# Changing side chains in a minibinder against flavodoxin

The target is flavodoxin: MAKVAIVYWSGSGNTEAMAQAVEEGAKAAGAETTLSFVSDTTASDVAAYDHIILGCPAMGNEELEEYEFEPFFEELLPQLKGKVVAIFGSYAWNQGDWIENWKKRFDEAGIKLAADPVKAYSYPDDDALEACKKLGETVAKA

The starting binder is: SEEREARILKEFLRKYKKILRKYFPKNRKIMKKRRKYRKMPATEETEKILKEYKGQLKKLNEKEQKEVDALAKEREKKLAQ

All structures and effects on binding here are a model's predictions, plausible but not measured.

## Contacts along both binder helices

Trial 1 makes R38W/Q65N, and computed binding goes down sharply. In binder helix 1, R38 has a salt bridge with target E23, which tryptophan trades for contact with target Y8, E16 and Q20. In helix 2, Q65 hydrogen bonds to target Y121, S122 and the A92 backbone, whereas the shorter asparagine only grazes S122. Either loss of polar partners could be responsible.

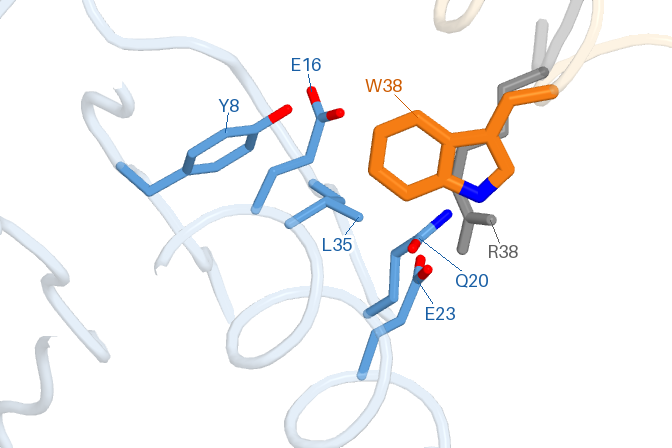
R38W is shown with target Y8, E16, Q20, E23 and L35, with the old side chain gray, the new one orange and target residues blue. Only one of the repeated predictions is pictured each time, with dashes for its possible hydrogen bonds; the description keeps to bonds found in a majority of the models.

In trial 2, L20K/E64Q is predicted to be deleterious. Binder position 20 stays marginal, brushing target G60 instead of M59, while Q64 loses the hydrogen bond that E64 makes to target S12. A charged carboxylate is generally a better acceptor than an amide, which may matter here, but the new lysine could also carry a cost.

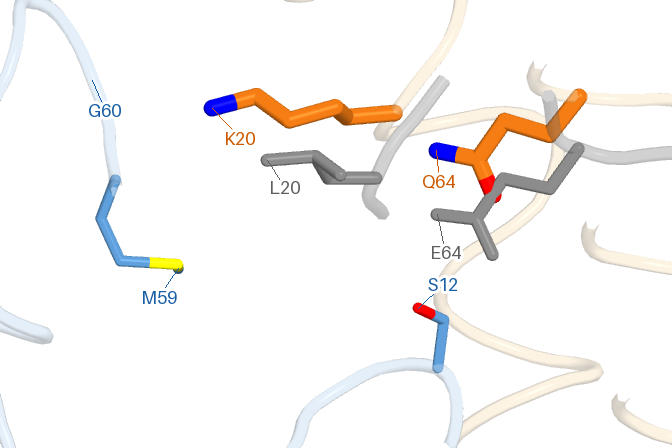
L20K/E64Q is shown with target S12, M59 and G60.

Trial 3, E2K, is predicted to be neutral. Neither side chain makes lasting contact with the target, which probably explains why even a charge reversal is tolerated at the start of helix 1. The starting sequence remains the working design.

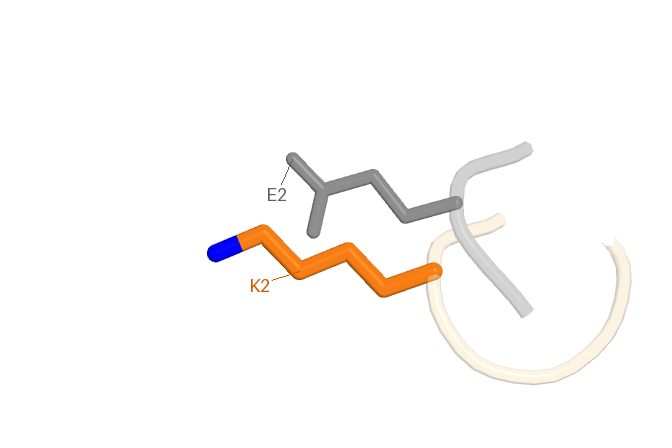
E2K is shown with no target residue near enough to draw.

## Helix 1 around target W93

With Y16L in trial 4, computed binding drops steeply. Leucine still touches target W93, as tyrosine does, but binder L9 loses W93 and binder L13 loses target N61. The broad aromatic ring may help seat this whole stretch of helix, so merely keeping a hydrophobic contact at position 16 seems insufficient.

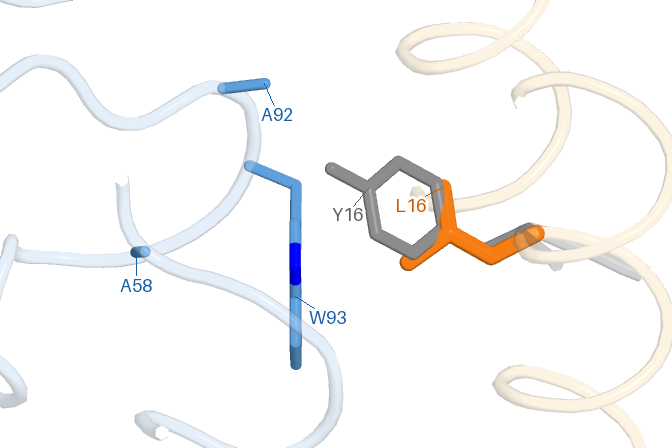
Y16L is shown with target A58, A92 and W93.

Trial 5 introduces F12W/L13I, which is computed to be strongly unfavorable. Binder W12 still meets target W93, but I13 keeps only target N61 and gives up W93, as does binder L9. The larger ring or the beta-branched isoleucine could be disturbing a close fit around the target tryptophan, and this pair cannot tell us which.

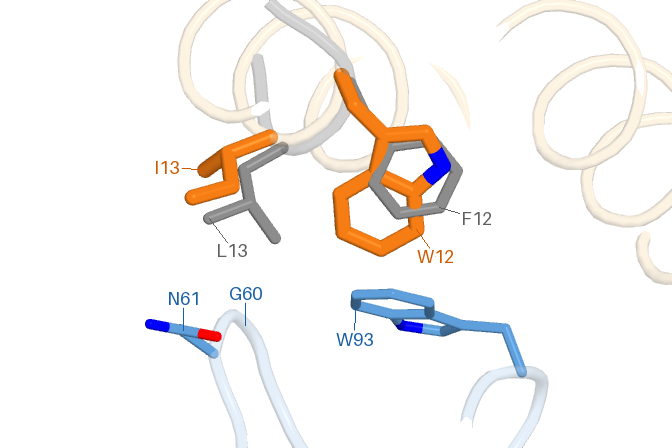
F12W/L13I is shown with target G60, N61 and W93.

Trial 6 makes L13M alone, and computed binding goes down. The binder methionine retains target W93 but lies against target G60 in place of N61. Both side chains are hydrophobic, so the preference for leucine probably reflects its shape or its lower flexibility.

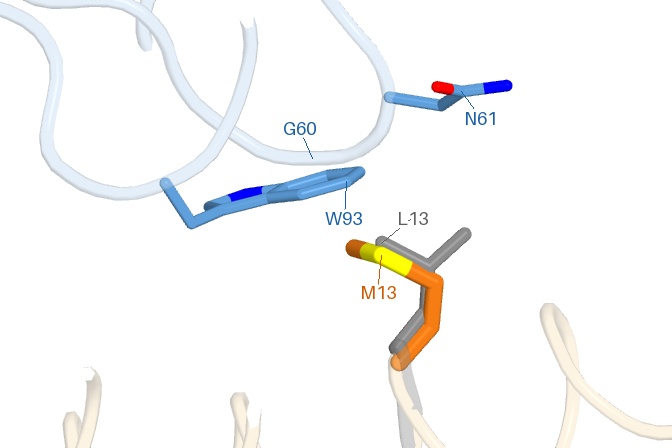
L13M is shown with target G60, N61 and W93.

## Around the target's G11 loop and E16

M31E/D69K, in trial 7, is predicted to be severely deleterious, and the binder can no longer be placed reliably. In the working design, M31 rests against target S10, G11 and E16, and D69 in helix 2 hydrogen bonds to target Y121. Glutamate would bring a negative charge near E16, and lysine cannot accept a hydrogen bond as aspartate can. Both explanations rest on the old contacts alone.

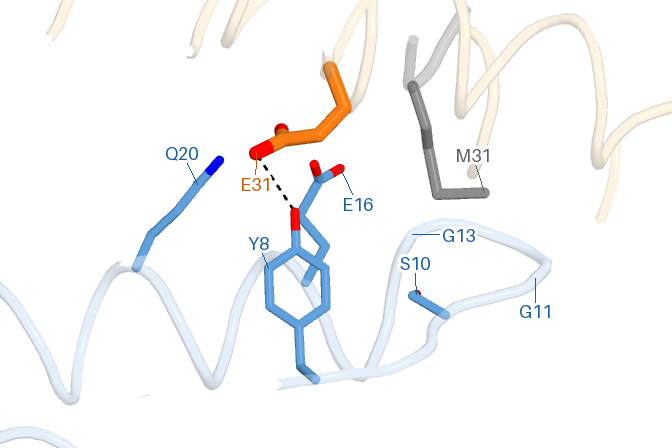
M31E is shown with target Y8, S10, G11, G13, E16 and Q20.

Trial 8 brings R28H/R34N, and computed binding is essentially unchanged. Binder H28 loses the salt bridge to target E68. Binder N34 hydrogen bonds to target E16, replacing arginine's salt bridge there and its hydrogen bond to target Q20. Binder R38 also swaps its salt bridge with target E23 for a hydrogen bond to target Y8. These charge pairs appear replaceable, perhaps because water competes for them. The changes are not kept.

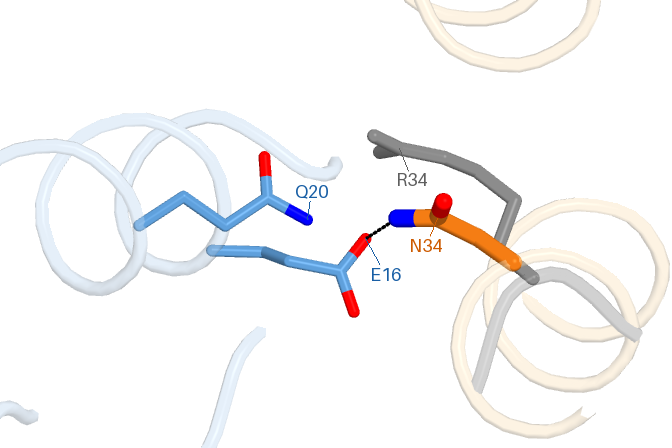
R34N is shown with target E16 and Q20.

Trial 9 makes F24Y, and computed binding goes up. Either ring at this helix 1 position sits against target W9 and G11, and the only difference elsewhere is that binder R34 loses its hydrogen bond to target Q20. The contacts do not explain the gain. A hydroxyl may suit the partly polar surroundings, although no new hydrogen bond appears. F24Y joins the working design.

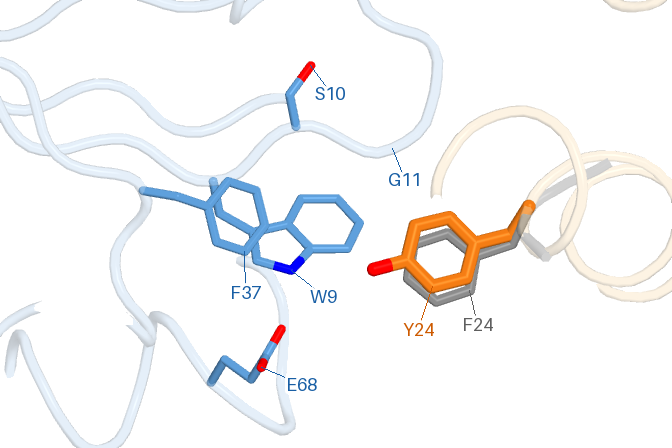
F24Y is shown with target W9, S10, G11, F37 and E68.

## The aromatic contacts at target W93, F37 and W9

In trial 10, F12Y/E64G is computed to be highly unfavorable. Binder Y12 only skims target W93, and binder Y16 loses that contact. In helix 2, G64 has no side chain to bond with target S12, and Q65 lets go of the target A92 backbone, although binder N61 picks up S12. The added hydroxyl may fit poorly beside W93, and glycine may loosen the helix, but their effects are not separated.

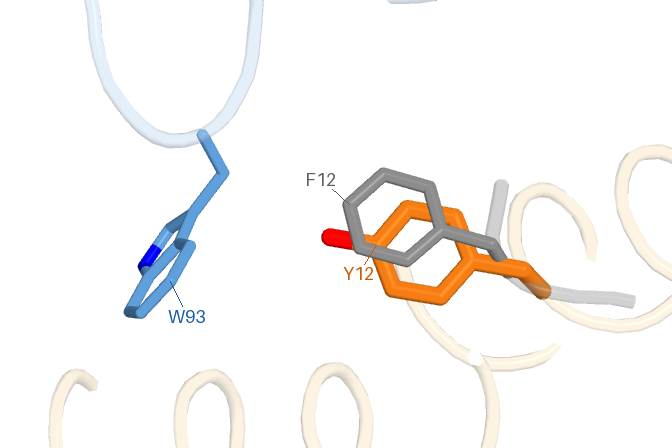
F12Y is shown with target W93.

Trial 11 makes F12V by itself, and computed binding falls a long way. Valine still reaches target W93, and binder V68 and L71 now touch it too, while binder L13 loses target N61. The added contacts may reflect a rearrangement around the space left by the ring. This single change shows that position 12 matters in its own right, and that more residues touching W93 need not mean stronger predicted binding.

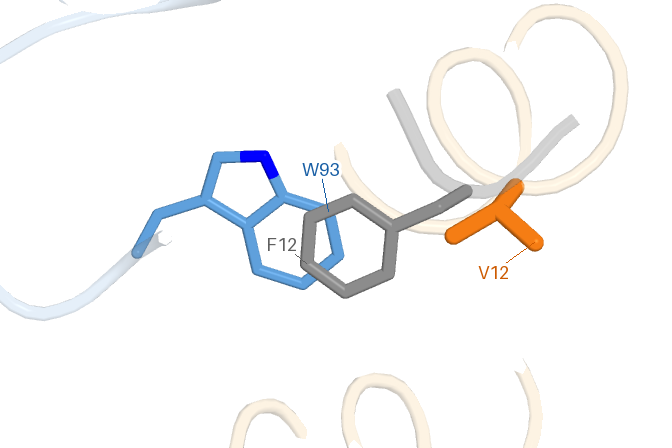
F12V is shown with target W93.

For trial 12, L13M/R35Q is predicted to be deleterious. Binder M13 again shifts from target N61 to G60. Binder R35 lies against target F37 and forms a salt bridge with target D40, whereas Q35 hydrogen bonds to target Y8, leaving F37 to binder R28. Since L13M alone is already unfavorable in trial 6, the cost of R35Q, if any, is unclear.

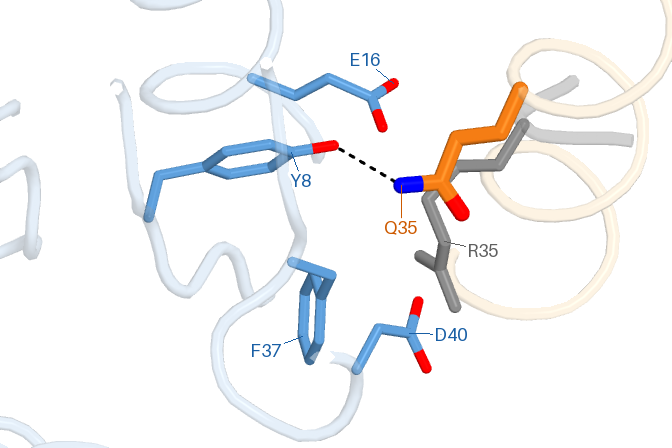
R35Q is shown with target Y8, E16, F37 and D40.

Trial 13 makes Y24F/K54Q, and computed binding goes down. Back as phenylalanine, binder position 24 loses target W9 and has only a glancing contact with G11. Helix 2 gains hydrogen bonds, from Q54 to target Y123 and from binder N61 to target S122, yet the pair still fares worse. Given trial 9, the loss of tyrosine is the likelier cause.

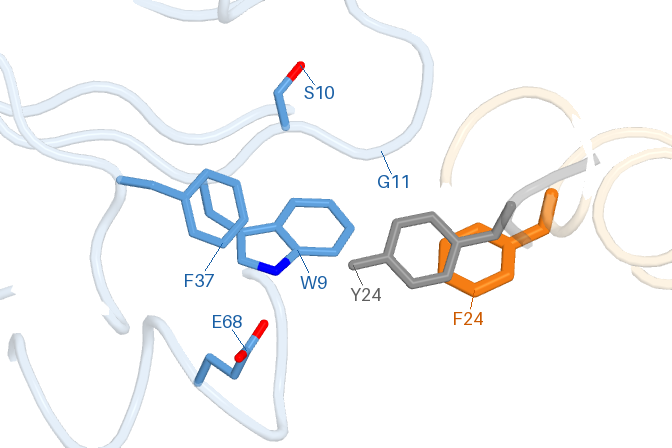
Y24F is shown with target W9, S10, G11, F37 and E68.

## Hydrophobic side chains along the target loops

L20P/M31L, in trial 14, is computed to be very unfavorable. Binder P20 loses leucine's faint contact with target M59, and L31 only brushes target S10, G11, G13 and E16. Helix 2 also loses the contacts from K58 to target Y123 and from E64 to target S12. Proline lacks the backbone NH that a helix uses and may distort helix 1, while branched leucine may not lie along the loop as methionine does.

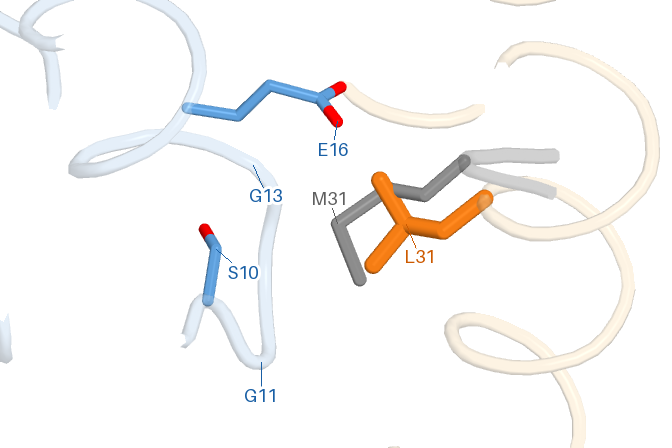
M31L is shown with target S10, G11, G13 and E16.

With F12L/Y24L in trial 15, computed binding goes down heavily. Binder L12 still meets target W93, L24 still meets target W9 and G11, and binder L71 and R75 gain contact with W93. The contacts alone therefore do not account for the drop. Flat rings may cover these tryptophans better than leucines can, although the blame cannot be divided between the positions.

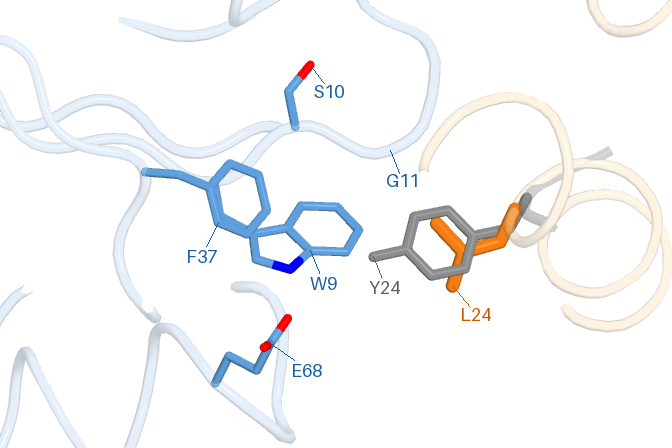
Y24L is shown with target W9, S10, G11, F37 and E68.

Trial 16, M31Q, is predicted to be strongly deleterious, leaving no dependable model of the complex. Glutamine is about as long as methionine but ends in a polar amide, which is costly to take out of water. The patch formed by target S10, G11 and E16 thus seems to prefer a flexible, unbranched, nonpolar side chain. That reading also fits the paired trials containing M31E and M31L.

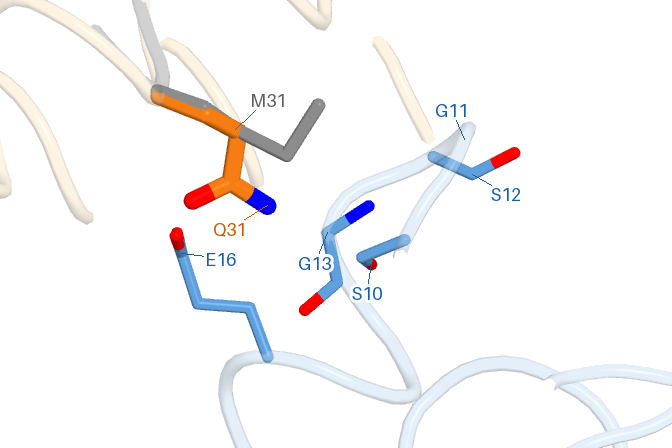
M31Q is laid onto the earlier design's pose beside target S10, G11, S12, G13 and E16.

Trial 17 makes V68I, and computed binding holds about level. Both side chains reach from helix 2 to target A92, so there appears to be room for an extra carbon but no new partner for it. The working design keeps valine.

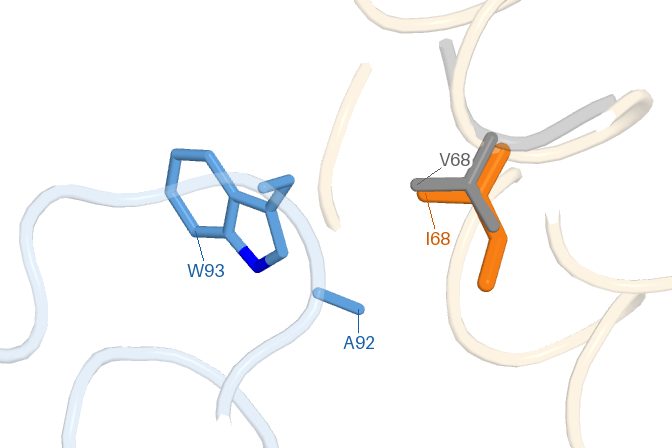
V68I is shown with target A92 and W93.

In trial 18, F12K/L13K is computed to be severely unfavorable, and the binder's placement becomes uncertain. In the working design, F12 and L13 both cover target W93, and L13 also meets target N61. Lysine can sometimes interact well with an aromatic ring, but adjacent charges in this hydrophobic cluster are probably too costly to bury.

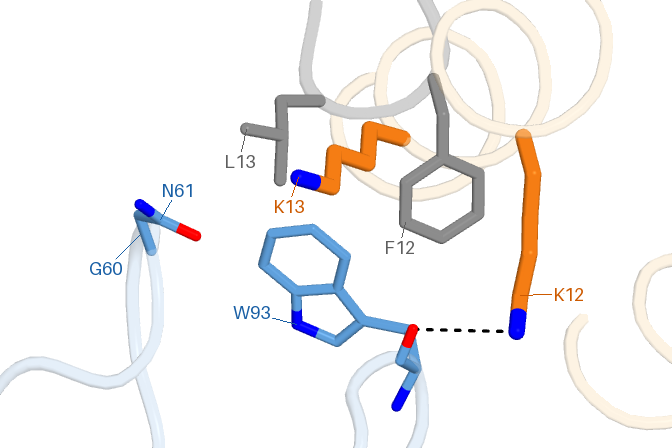
F12K/L13K is shown with target G60, N61 and W93.

Trial 19 introduces L20F/N61S, which is predicted to be beneficial. Where binder L20 hardly reaches target M59, F20 settles against both M59 and W9 of the target. In helix 2, binder S61 preserves asparagine's hydrogen bond to target N14 with a smaller side chain. Filling spare space with a ring is the more visible explanation, but neither change is tested alone. Both enter the working design.

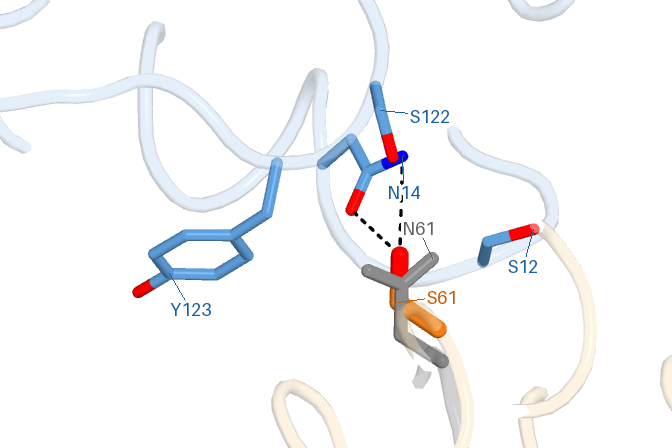
Binder N61S is shown with target S12, N14, S122 and Y123.

## The whole interface

The best design overall carries L20F/F24Y/N61S. Its computed binding is far better than that of the start, and its interface is predicted with confidence.

Its sequence is: SEEREARILKEFLRKYKKIFRKYYPKNRKIMKKRRKYRKMPATEETEKILKEYKGQLKKLSEKEQKEVDALAKEREKKLAQ

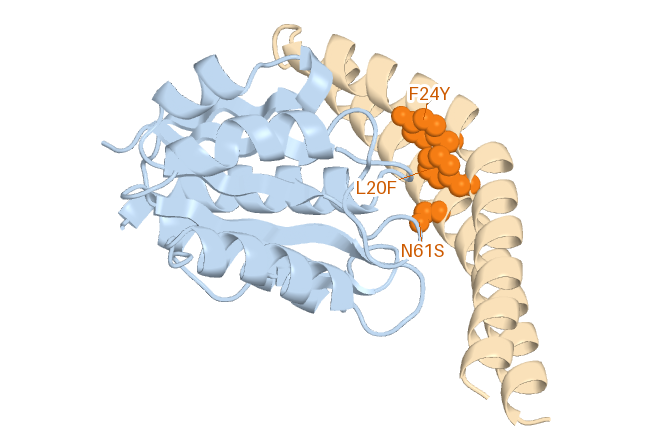
The whole final complex is shown with the target pale blue, the binder pale orange and the L20F/F24Y/N61S side chains as orange spheres.

The predictions favor a binder whose first helix presents closely fitted hydrophobic side chains to the target's loops. Binder L9, F12, L13 and Y16 surround target W93, and single changes support phenylalanine at 12, leucine at 13 and tyrosine at 16. Against target W9 and G11, tyrosine is preferred to phenylalanine at binder position 24. Methionine at binder position 31 is favored over target S10, G11 and E16. Phenylalanine at 20, reaching target W9 and M59, is favored together with serine at 61, which bonds to target N14.

The evidence on polar contacts is less direct, because it comes from paired changes. It supports keeping binder E64 for target S12, Q65 for target A92, Y121 and S122, and D69 for target Y121, along with binder R35 and R38. Binder positions 2 and 68 tolerate the changes tried, as do 28 and 34 together.

The predictions argue against replacing the binder's interface rings with smaller aliphatic side chains, or putting polar or charged groups at positions 12, 13 and 31. Proline and glycine within the helices are also suspect. Around this target's tryptophans, the shape of a side chain appears to matter more than simply keeping or adding a contact.